Q: The target is a phosphotyrosine protein phosphatase I domain-containing protein: MRNFLFVCSQNKLRSPTAEQIFADVEGIEVSSAGTNHDAENPLTDELVDWADTIFVMERAHRNKVQRHFRRSLNGKRIVCLEIPDDYDFMQPELVALLKARMARHLPVAPPVG

The starting antibody Fv, numbered sequentially along each chain, is: VH: QVQLKQSDAELVKPGASVKISCKASGYTFTEYAIHWVKQKPEQGLDWIGYILLIDDSTKYNEKFKDKVTLTADKSSSTASMHLNSLTSEDSAVYFCKRHSRKDAYWGQGTTLTVSS VL: DILMTQSHKFMSTSVGDRVSITCKASQDVKNLLAWYQQKPGRSPKVLIYSATSRATGVPDRFTGSGSGTDFTLTISNVQSEDLTDYFCQQSLNGRLTFGVGTKLELK

A model of the two together, with the target as the first chain:
């Protein structure tokens, strides 16, 4: 079981979409958070500690997590998906992009859709 | 500057088929879906469907599933909507659009008139 | 399909007044609601995205409010160029549905 944490700024659009579309993947647990203090679910040391891998949407998110959560990170892997802030929650483009950028990080999935 | 330029107005007879095109510029064509929307006077807007080149998928409003086929040509950055078996109910203005969270980009519209 | 209902097809107002146009969704669309202005013979122009956010270049007399199922576009200090058509649009799950529109006309 691997714990995946998805992070964007406000936790309203990109990271909740990732949490939703990967929620039922066997072998992982998912959660999402935002780097801003006024985010829907603000990132905490507890969430960082919970995660095995942290997936951020932009390089600015990676920088902010590394700066503010250095101790809790303890060498944990941060992957930047490079997904711009131009999509609504569950927008088809966002869903397709997340699936493409996450494919190499997911457990081996059966060919059944 | 994102632009969607649609083909010219069409006047066709019942039973014919037509292709309406939408040429995109000012952005990476394959990163966004092209949606199609029908507008009849005094009846508002109907969503027809989209074509998305990231994963080569289409989605249709069930109302238009047997009427419309959506295609795209990556090399010319052009999306096309094919309408078959035209009737007077198909007379409308048709728009292509690209969705962006903070903005919306619409083609200028293509008027289709189906007349005997 | 998610139905978007605008209860008034026509609304009368005067220049300088405040008017509110409502839109009701048949199910929760969160904040995935946009408001469009459309002048005759033109393509729609987005005024409000994400229920409450003004699009670039839109005057601050246009405000959006609401979430979930009940949404309002308010035009304060109505100008003569505002006397045209307004539509709401929901975009949940990439399927678009539109209100039938409200035509704002001179009282």
């Amino acid at each position: 079981m691997r714990n995946f944490l998805f992070v964007c700024s406000q936790n309203k659009l990109r990271s909740p979409t990732a949490e939703q579309i990967f929620a039922d993947v066997e072998g992982i647990e998912v959660s999402s958070a935002g780097t801003n203090h006024d985010a829907e679910n603000p990132l905490t040391d507890e969430l960082v500690d919970w995660a095995d891998t942290i997936f951020v949407m932009e390089r600015a998110h990676r920088n902010k997590v590394q700066r503010h959560f250095r101790r809790s990170l303890n060498g944990k892997r941060i992957v930047c998906l490079e997904i711009p802030d131009d999509y609504d929650f569950m927008q088809p483009e966002l869903v397709a992009l997340l699936k493409a950028r996450m494919a190499r990080h997911l457990p081996v999935a059966p060919p059944v859709g | 500057q994102v632009q969607l330029k649609q083909s010219d107005a069409e006047l066709v007879k019942p039973g014919a088929s037509v292709k309406i095109s939408c040429k995109a510029s000012g952005y990476t064509f394959t990163e966004y879906a092209i949606h199609w929307v029908k507008q009849k006077p005094e009846q508002g807007l109907d969503w027809i469907g989209y074509i998305l080149l990231i994963d080569d998928s289409t989605k249709y409003n069930e109302k238009f599933k047997d009427k419309v086929t959506l295609t795209a040509d990556k090399s010319s950055s052009t999306a096309s909507m094919h309408l078959n078996s035209l009737t007077s109910e198909d007379s409308a203005v048709y728009f292509c659009k690209r969705h962006s969270r903070k903005d919306a980009y619409w083609g200028q519209g293509t008027t289709l008139t189906v007349s005997s | 399909d998610i139905l978007m209902t605008q209860s008034h097809k026509f609304m009368s107002t005067s220049v300088g007044d405040r008017v509110s146009i409502t839109c009701k969704a048949s199910q929760d669309v969160k904040n995935l609601l946009a408001w469009y202005q459309q002048k005759p013979g033109r393509s729609p122009k987005v005024l409000i995205y994400s229920a409450t956010s003004r699009a670039t270049g839109v005057p601050d007399r246009f405000t959006g409010s609401g979430s979930g199922t009940d949404f309002t576009l308010t035009i304060s200090n109505v100008q003569s160029e505002d006397l045209t058509d307004y539509f709401c649009q929901q975009s949940l799950n990439g399927r678009l549905t539109f209100g039938v529109g409200t035509k704002l006309e001179l009282k």

A: All structures and binding outcomes here are predicted by a model rather than measured.

Q: What happens with VH A33S in CDR-H1 and VH H99P in CDR-H3?

A: The modelled interface is essentially unchanged, so neither mutation is kept. VH Ser33 packs against target Glu93 and hydrogen-bonds to it, as the alanine did through its backbone. Proline gives up the hydrogen bond from VH His99 to target Asp88, while VH Glu31 gains a salt bridge to target Arg101. Gains and losses may cancel.

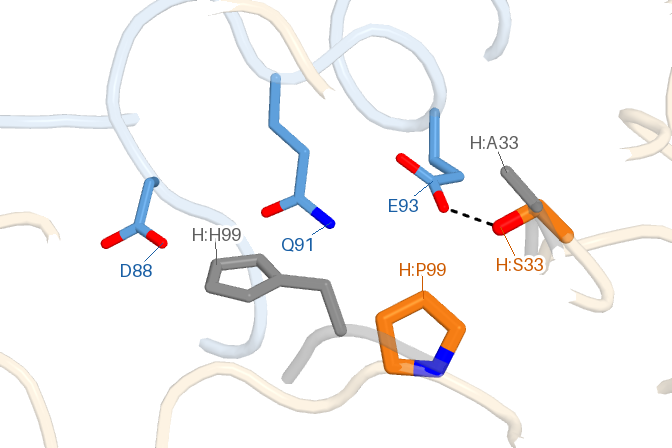
VH H99P and A33S beside target Asp88, Gln91 and Glu93, with old side chains gray, new ones orange and target residues blue. Here and below, any dashes link polar atoms that lie close in one sampled model; the text goes by what most predictions agree on, which may be fewer bonds.

Q: What about VL S91H and L96I, both in CDR-L3?

A: The modelled interface improves, and this mutant becomes the incumbent. VL Ser91 only grazed target Asp88, whereas the longer histidine hydrogen-bonds to it. VL position 96 makes no lasting target contact with either side chain. The histidine is the likelier contributor, though the two are not tested separately here.

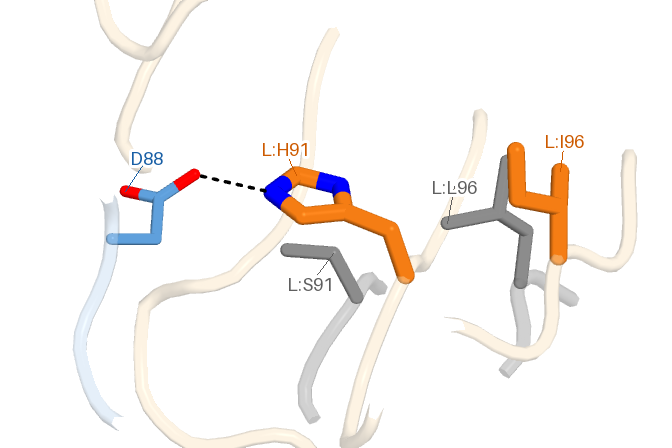
VL S91H and L96I with target Asp88.

Q: How do VH A33L, VH Y50S in CDR-H2 and VL L32V in CDR-L1 fare?

A: Together they make the modelled interface deteriorate. VH Leu33 keeps alanine's contacts with target Glu93, but both smaller replacements give up packing. VH Ser50 cannot cover target Pro92 as the tyrosine ring did, and VL Val32 hardly reaches target Asp88. VH Leu52 also leaves Pro92, so thinner packing is a plausible cause.

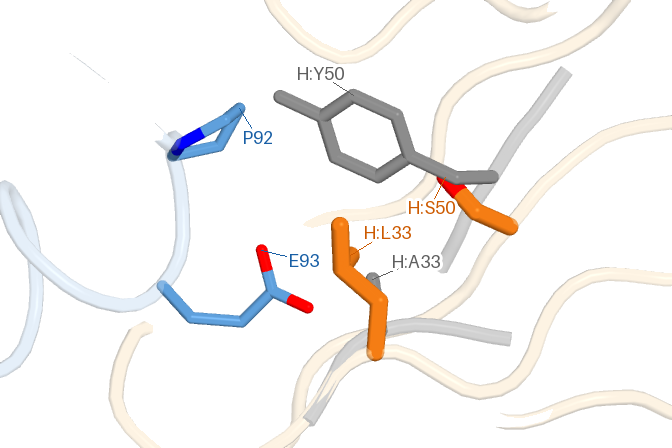
VH A33L and Y50S near target Pro92 and Glu93.

Q: And VH Y32H in CDR-H1 with VH I54Q in CDR-H2?

A: The modelled interface deteriorates. VH Tyr32 hydrogen-bonded to target Asp86 and lay against Tyr87 and Glu93; the shorter histidine loses that bond and most of the packing. Polar VH Gln54 still touches target Ala96 but loses Leu97, a helical surface that probably prefers a nonpolar partner.

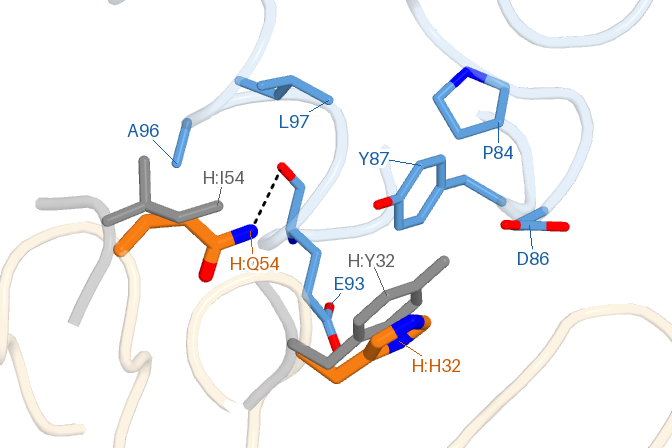
VH I54Q and Y32H with target Asp86, Tyr87, Glu93, Ala96 and Leu97.

Q: What comes of VH S100V in CDR-H3, VL S50R in CDR-L2 and VL G94Y in CDR-L3?

A: The modelled interface deteriorates sharply, with no reliable placement of the antibody. Valine lacks the hydroxyl through which VH Ser100 bonded to target Asp86. The VL mutations add bulk where small residues skimmed target Asp88 and Pro92. A lost bond or crowding could be responsible, but there are no dependable new contacts to check.

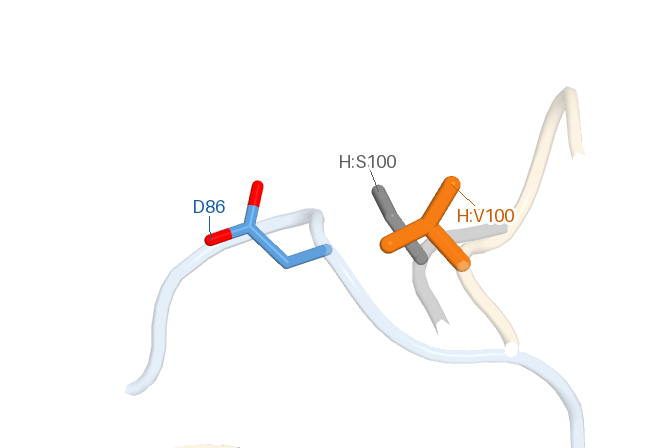
VH S100V with target Asp86.

Q: What do VH Y32R and, in CDR-H3, VH R101K do?

A: With this pair, the modelled interface deteriorates. VH Arg101 packed against target Leu13, Asp86, Tyr87 and Asp88, with a salt bridge to Asp85 and backbone hydrogen bonds. Lysine retains only the Leu13 contact and the salt bridge, suggesting that arginine's broad, flat tip matters beyond its charge. VH Arg32 also loses tyrosine's bond to target Asp86.

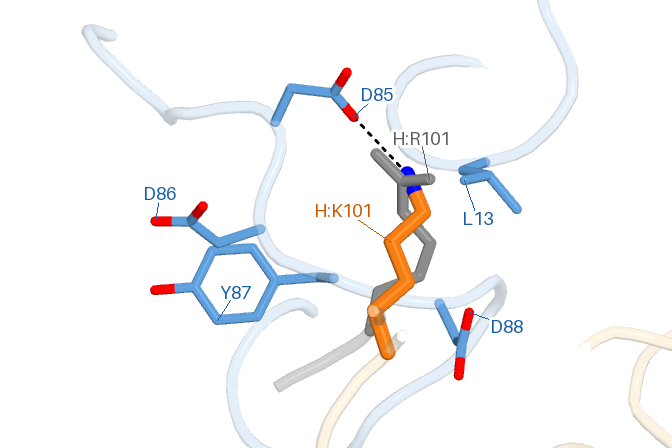
VH R101K among target Leu13, Asp85, Asp86, Tyr87 and Asp88.

Q: How about VH S100G with VL S50N?

A: The modelled interface deteriorates again. Glycine removes the hydrogen bond from VH Ser100 to target Asp86, and VH His99 loses its bond to Asp88. VL Asn50 stays as marginal to target Asp88 as serine was, which points tentatively to the missing VH hydroxyl.

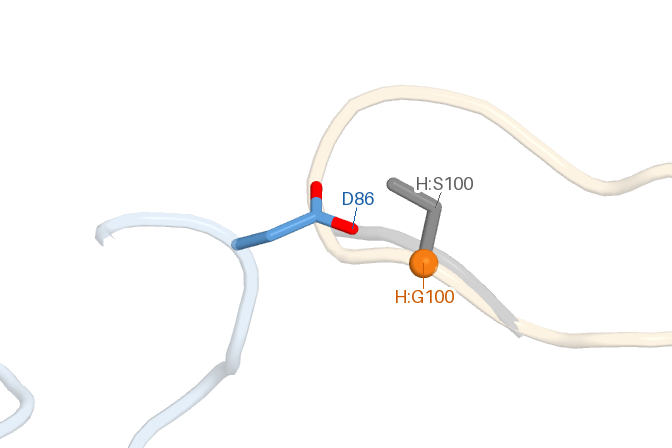
VH S100G beside target Asp86.

Q: What follows from VH A33R with VH H99P?

A: This time the modelled interface improves, giving a new incumbent. VH Arg33 keeps the backbone hydrogen bond to target Glu93 and adds a salt bridge. VH Pro99 sheds histidine's contacts with target Asp88 and Gln91, and VH Arg98 loses its salt bridge to Asp86. Proline brought no net gain alongside VH Ser33, so the new charge pair may be what helps, although the VL background also differs.

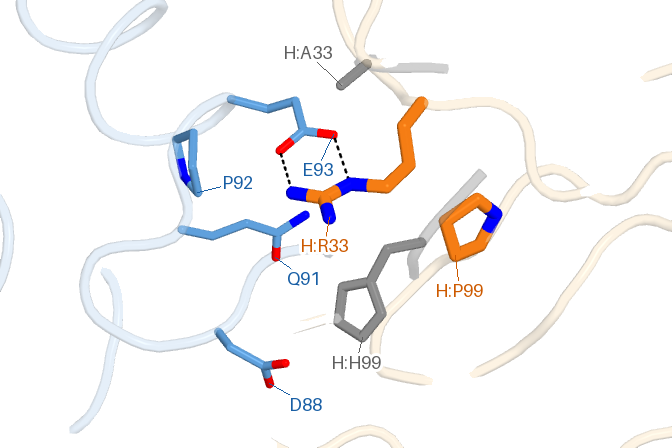
VH A33R and H99P with target Asp88, Gln91, Pro92 and Glu93.

Q: What about VH T28D and R33V in CDR-H1, plus VH D103G in CDR-H3?

A: The modelled interface deteriorates, and the antibody shifts position. VH Val33 packs against target Glu93 without arginine's bonds. VH Asp28, replacing a threonine that made no lasting contact, lies near target Glu82, as VH Glu31 now does. That cluster of negative charges may be costly. VH position 103 stays clear of the target before and after.

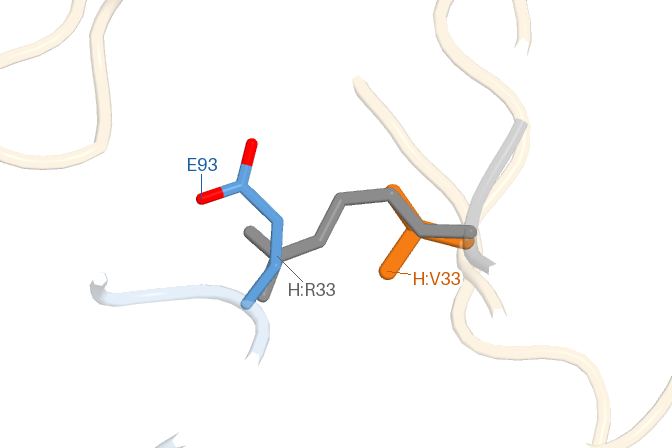
VH R33V at target Glu93, with the old binder laid onto the new pose.

Q: And VH R33K with VH R98E in CDR-H3?

A: The deterioration is severe, leaving no trustworthy model of the interface. Lysine could in principle preserve the salt bridge from VH Arg33 to target Glu93. VH Arg98 only brushed target Asp86, but glutamate would put a negative charge beside that acidic loop. Repulsion is a reasonable, unconfirmed explanation.

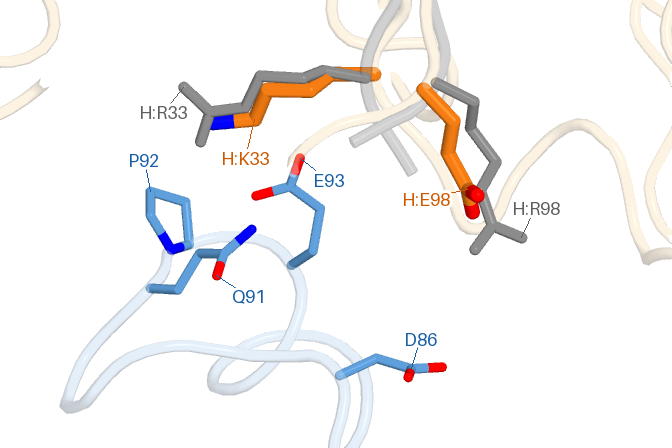
VH R33K and R98E near target Asp86 and Glu93, with the mutant laid onto the earlier design's pose.

Q: What happens with VH R33V, I54V and D103G?

A: The modelled interface improves, and this mutant takes over as incumbent. The antibody shifts, with VH Val33 packing against target Glu93 in place of the salt bridge. VH position 54 moves from target Pro92 and Ala96 to Leu97 and Arg101, and VH Glu31 and Tyr32 gain packing on Pro84. VH Gly103 makes no lasting contact. The earlier mutant with R33V and D103G fared worse, so the difference lies in adding I54V, omitting T28D, or both.

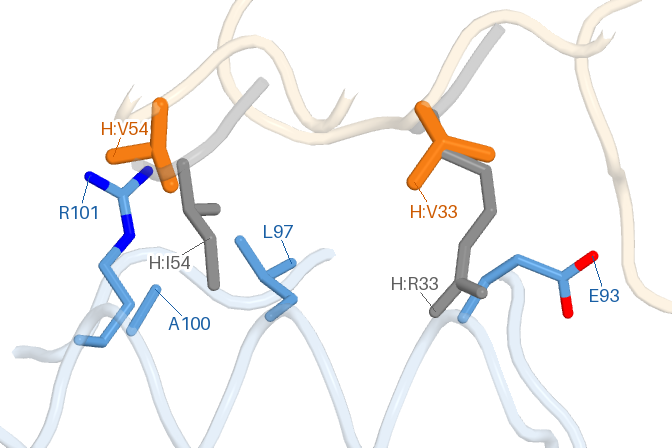
VH I54V and R33V with target Glu93, Leu97 and Arg101, with the old binder laid onto the new pose.

Q: How do VH V33S, VH L52S in CDR-H2 and VL I96T fare?

A: They cause the modelled interface to deteriorate. VH Ser33 gains a hydrogen bond to target Glu93, but VH His35 loses one. VH Ser52 gives up leucine's packing against target Ala96 and Leu97, probably uncovering a useful hydrophobic patch. VL position 96 remains away from the target.

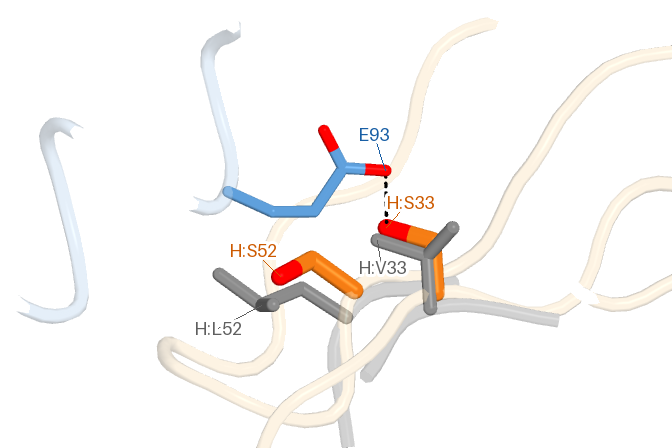
VH L52S and V33S near target Glu93, with the old binder laid onto the new pose.

Q: What if VH V33A and VL H91S restore those two starting residues?

A: The modelled interface deteriorates markedly. VH Ala33 still packs against target Glu93, while VL position 91 trades faint contacts with target Gln91, Pro92 and Glu93 for a faint one with Asp88. Elsewhere, VH Leu52 leaves target Leu97, VH Val54 leaves Arg101 and VH Pro99 leaves Glu93. The larger residues may support their neighbours, since their direct contacts hardly explain so large a loss.

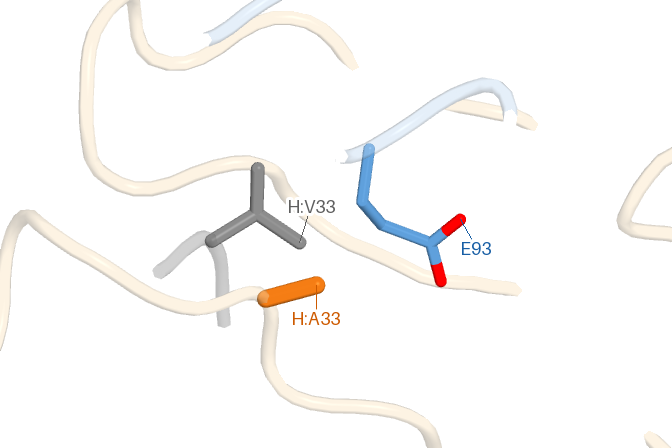
VH V33A against target Glu93.

Q: What about VH E31R in CDR-H1 with VL S50H?

A: Deterioration of the modelled interface is the result. VH Arg31 turns a like-charge encounter with target Glu82 into a salt bridge, and VL His50 hydrogen-bonds to target Asp88, which serine only grazed. Both look favorable, and the one loss is a bond from VH Arg101 to the backbone of target Tyr87. The contacts do not readily explain this outcome.

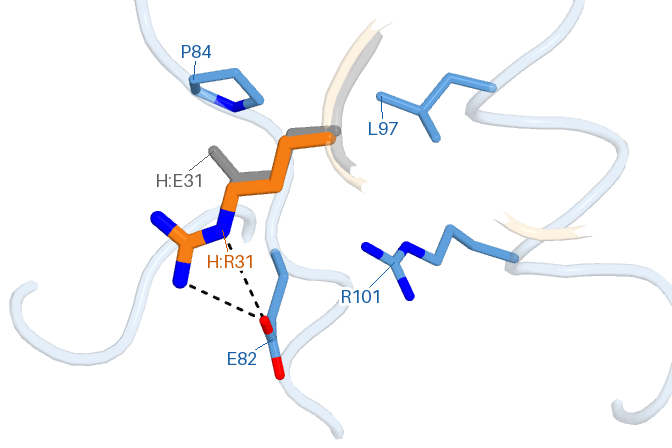
VH E31R with target Glu82, Pro84, Leu97 and Arg101.

Q: And VH R98N, VH S100E and VL H91I?

A: The modelled interface deteriorates drastically, and no convincing arrangement emerges. In the incumbent, VH Arg98 forms a salt bridge with target Asp86 and VH Ser100 hydrogen-bonds to it. The mutant removes the positive charge and adds a negative one, which likely repels the aspartate. The share due to VL Ile91 is unknown.

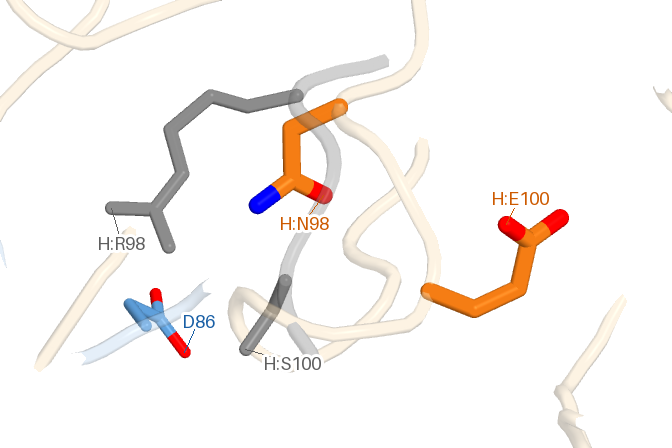
VH S100E and R98N at target Asp86, with the mutant laid onto the earlier design's pose.

Q: What do VH V54W and VL H91F do?

A: Here too the modelled interface deteriorates steeply, without a dependable pose. Tryptophan may be too large for the spot where VH Val54 meets target Leu97 and Arg101. Phenylalanine keeps a ring at VL position 91, near target Gln91, Pro92 and Glu93, but lacks histidine's polar nitrogens. Either could be responsible.

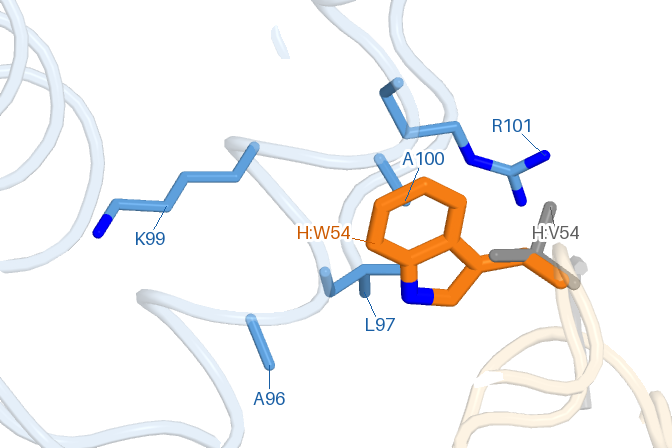
VH V54W near target Ala96, Leu97 and Arg101, with the mutant laid onto the earlier design's pose.

Q: How about VH T30K and E31N in CDR-H1, with VH S100A?

A: The modelled interface deteriorates. VH Lys30 goes from threonine's slight contacts to a salt bridge with target Glu82, but also approaches the positive target Arg101. VH Asn31 removes the like-charge pairing with Glu82 and hydrogen-bonds to that arginine. VH Ala100 loses the bond to target Asp86, and VH Arg101 loses one to the Asp85 backbone, possibly outweighing the gains.

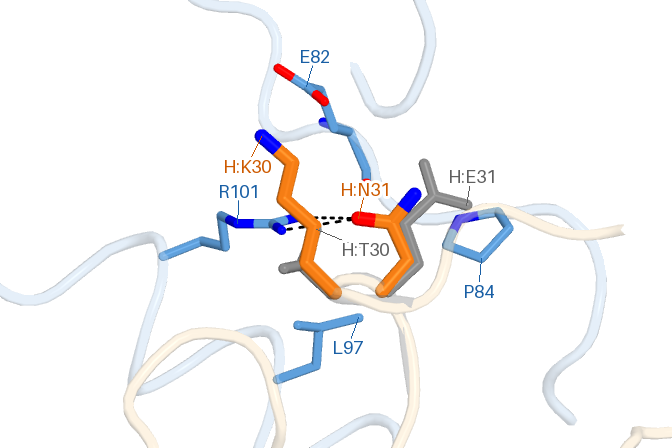
VH E31N and T30K with target Glu82, Pro84, Leu97 and Arg101.

Q: Which design is best overall?

A: The incumbent carrying VH A33V, I54V, H99P and D103G with VL S91H and L96I. Its modelled interface is confidently placed and greatly improved over the start.

Its sequence is: VH: QVQLKQSDAELVKPGASVKISCKASGYTFTEYVIHWVKQKPEQGLDWIGYILLVDDSTKYNEKFKDKVTLTADKSSSTASMHLNSLTSEDSAVYFCKRPSRKGAYWGQGTTLTVSS VL: DILMTQSHKFMSTSVGDRVSITCKASQDVKNLLAWYQQKPGRSPKVLIYSATSRATGVPDRFTGSGSGTDFTLTISNVQSEDLTDYFCQQHLNGRITFGVGTKLELK

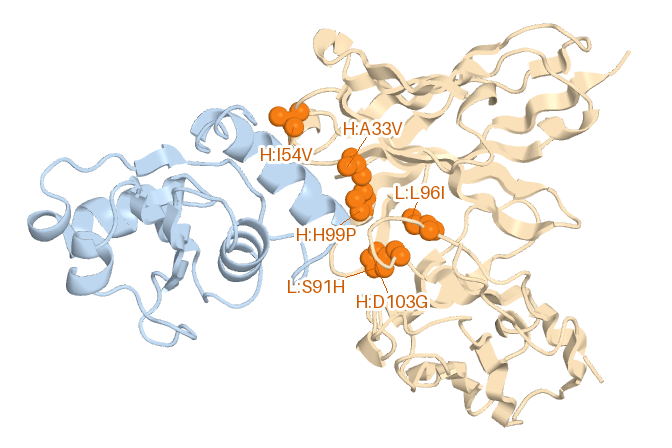
The whole final complex, with the target pale blue, the binder pale orange and side chains that differ from the start as orange spheres.

Q: What does this target want from a binder?

A: The predictions favor positive charges and hydrogen-bond donors facing the target's acidic loop, Asp85 to Asp88. VH Arg101 spreads across it, while VH Tyr32, Arg98 and Ser100 converge on Asp86. Every mutant replacing VH Tyr32, Arg98, Ser100 or Arg101 fares worse, though always with other mutations present.

Along the target helix, they favor moderately sized nonpolar residues: VH Leu52 on Ala96 and Leu97, VH Val54 on Leu97 and Arg101, and VH Val33 and Pro99 on Glu93, where VH His35 supplies a hydrogen bond. Histidine also appears preferred at VL position 91, despite its light final contacts.

The predictions argue against acidic residues near target Asp86, extra negative charge near Glu82, and polar or very bulky replacements at VH positions 52 and 54. An added salt bridge does not guarantee improvement, particularly when bonds to the acidic loop are lost.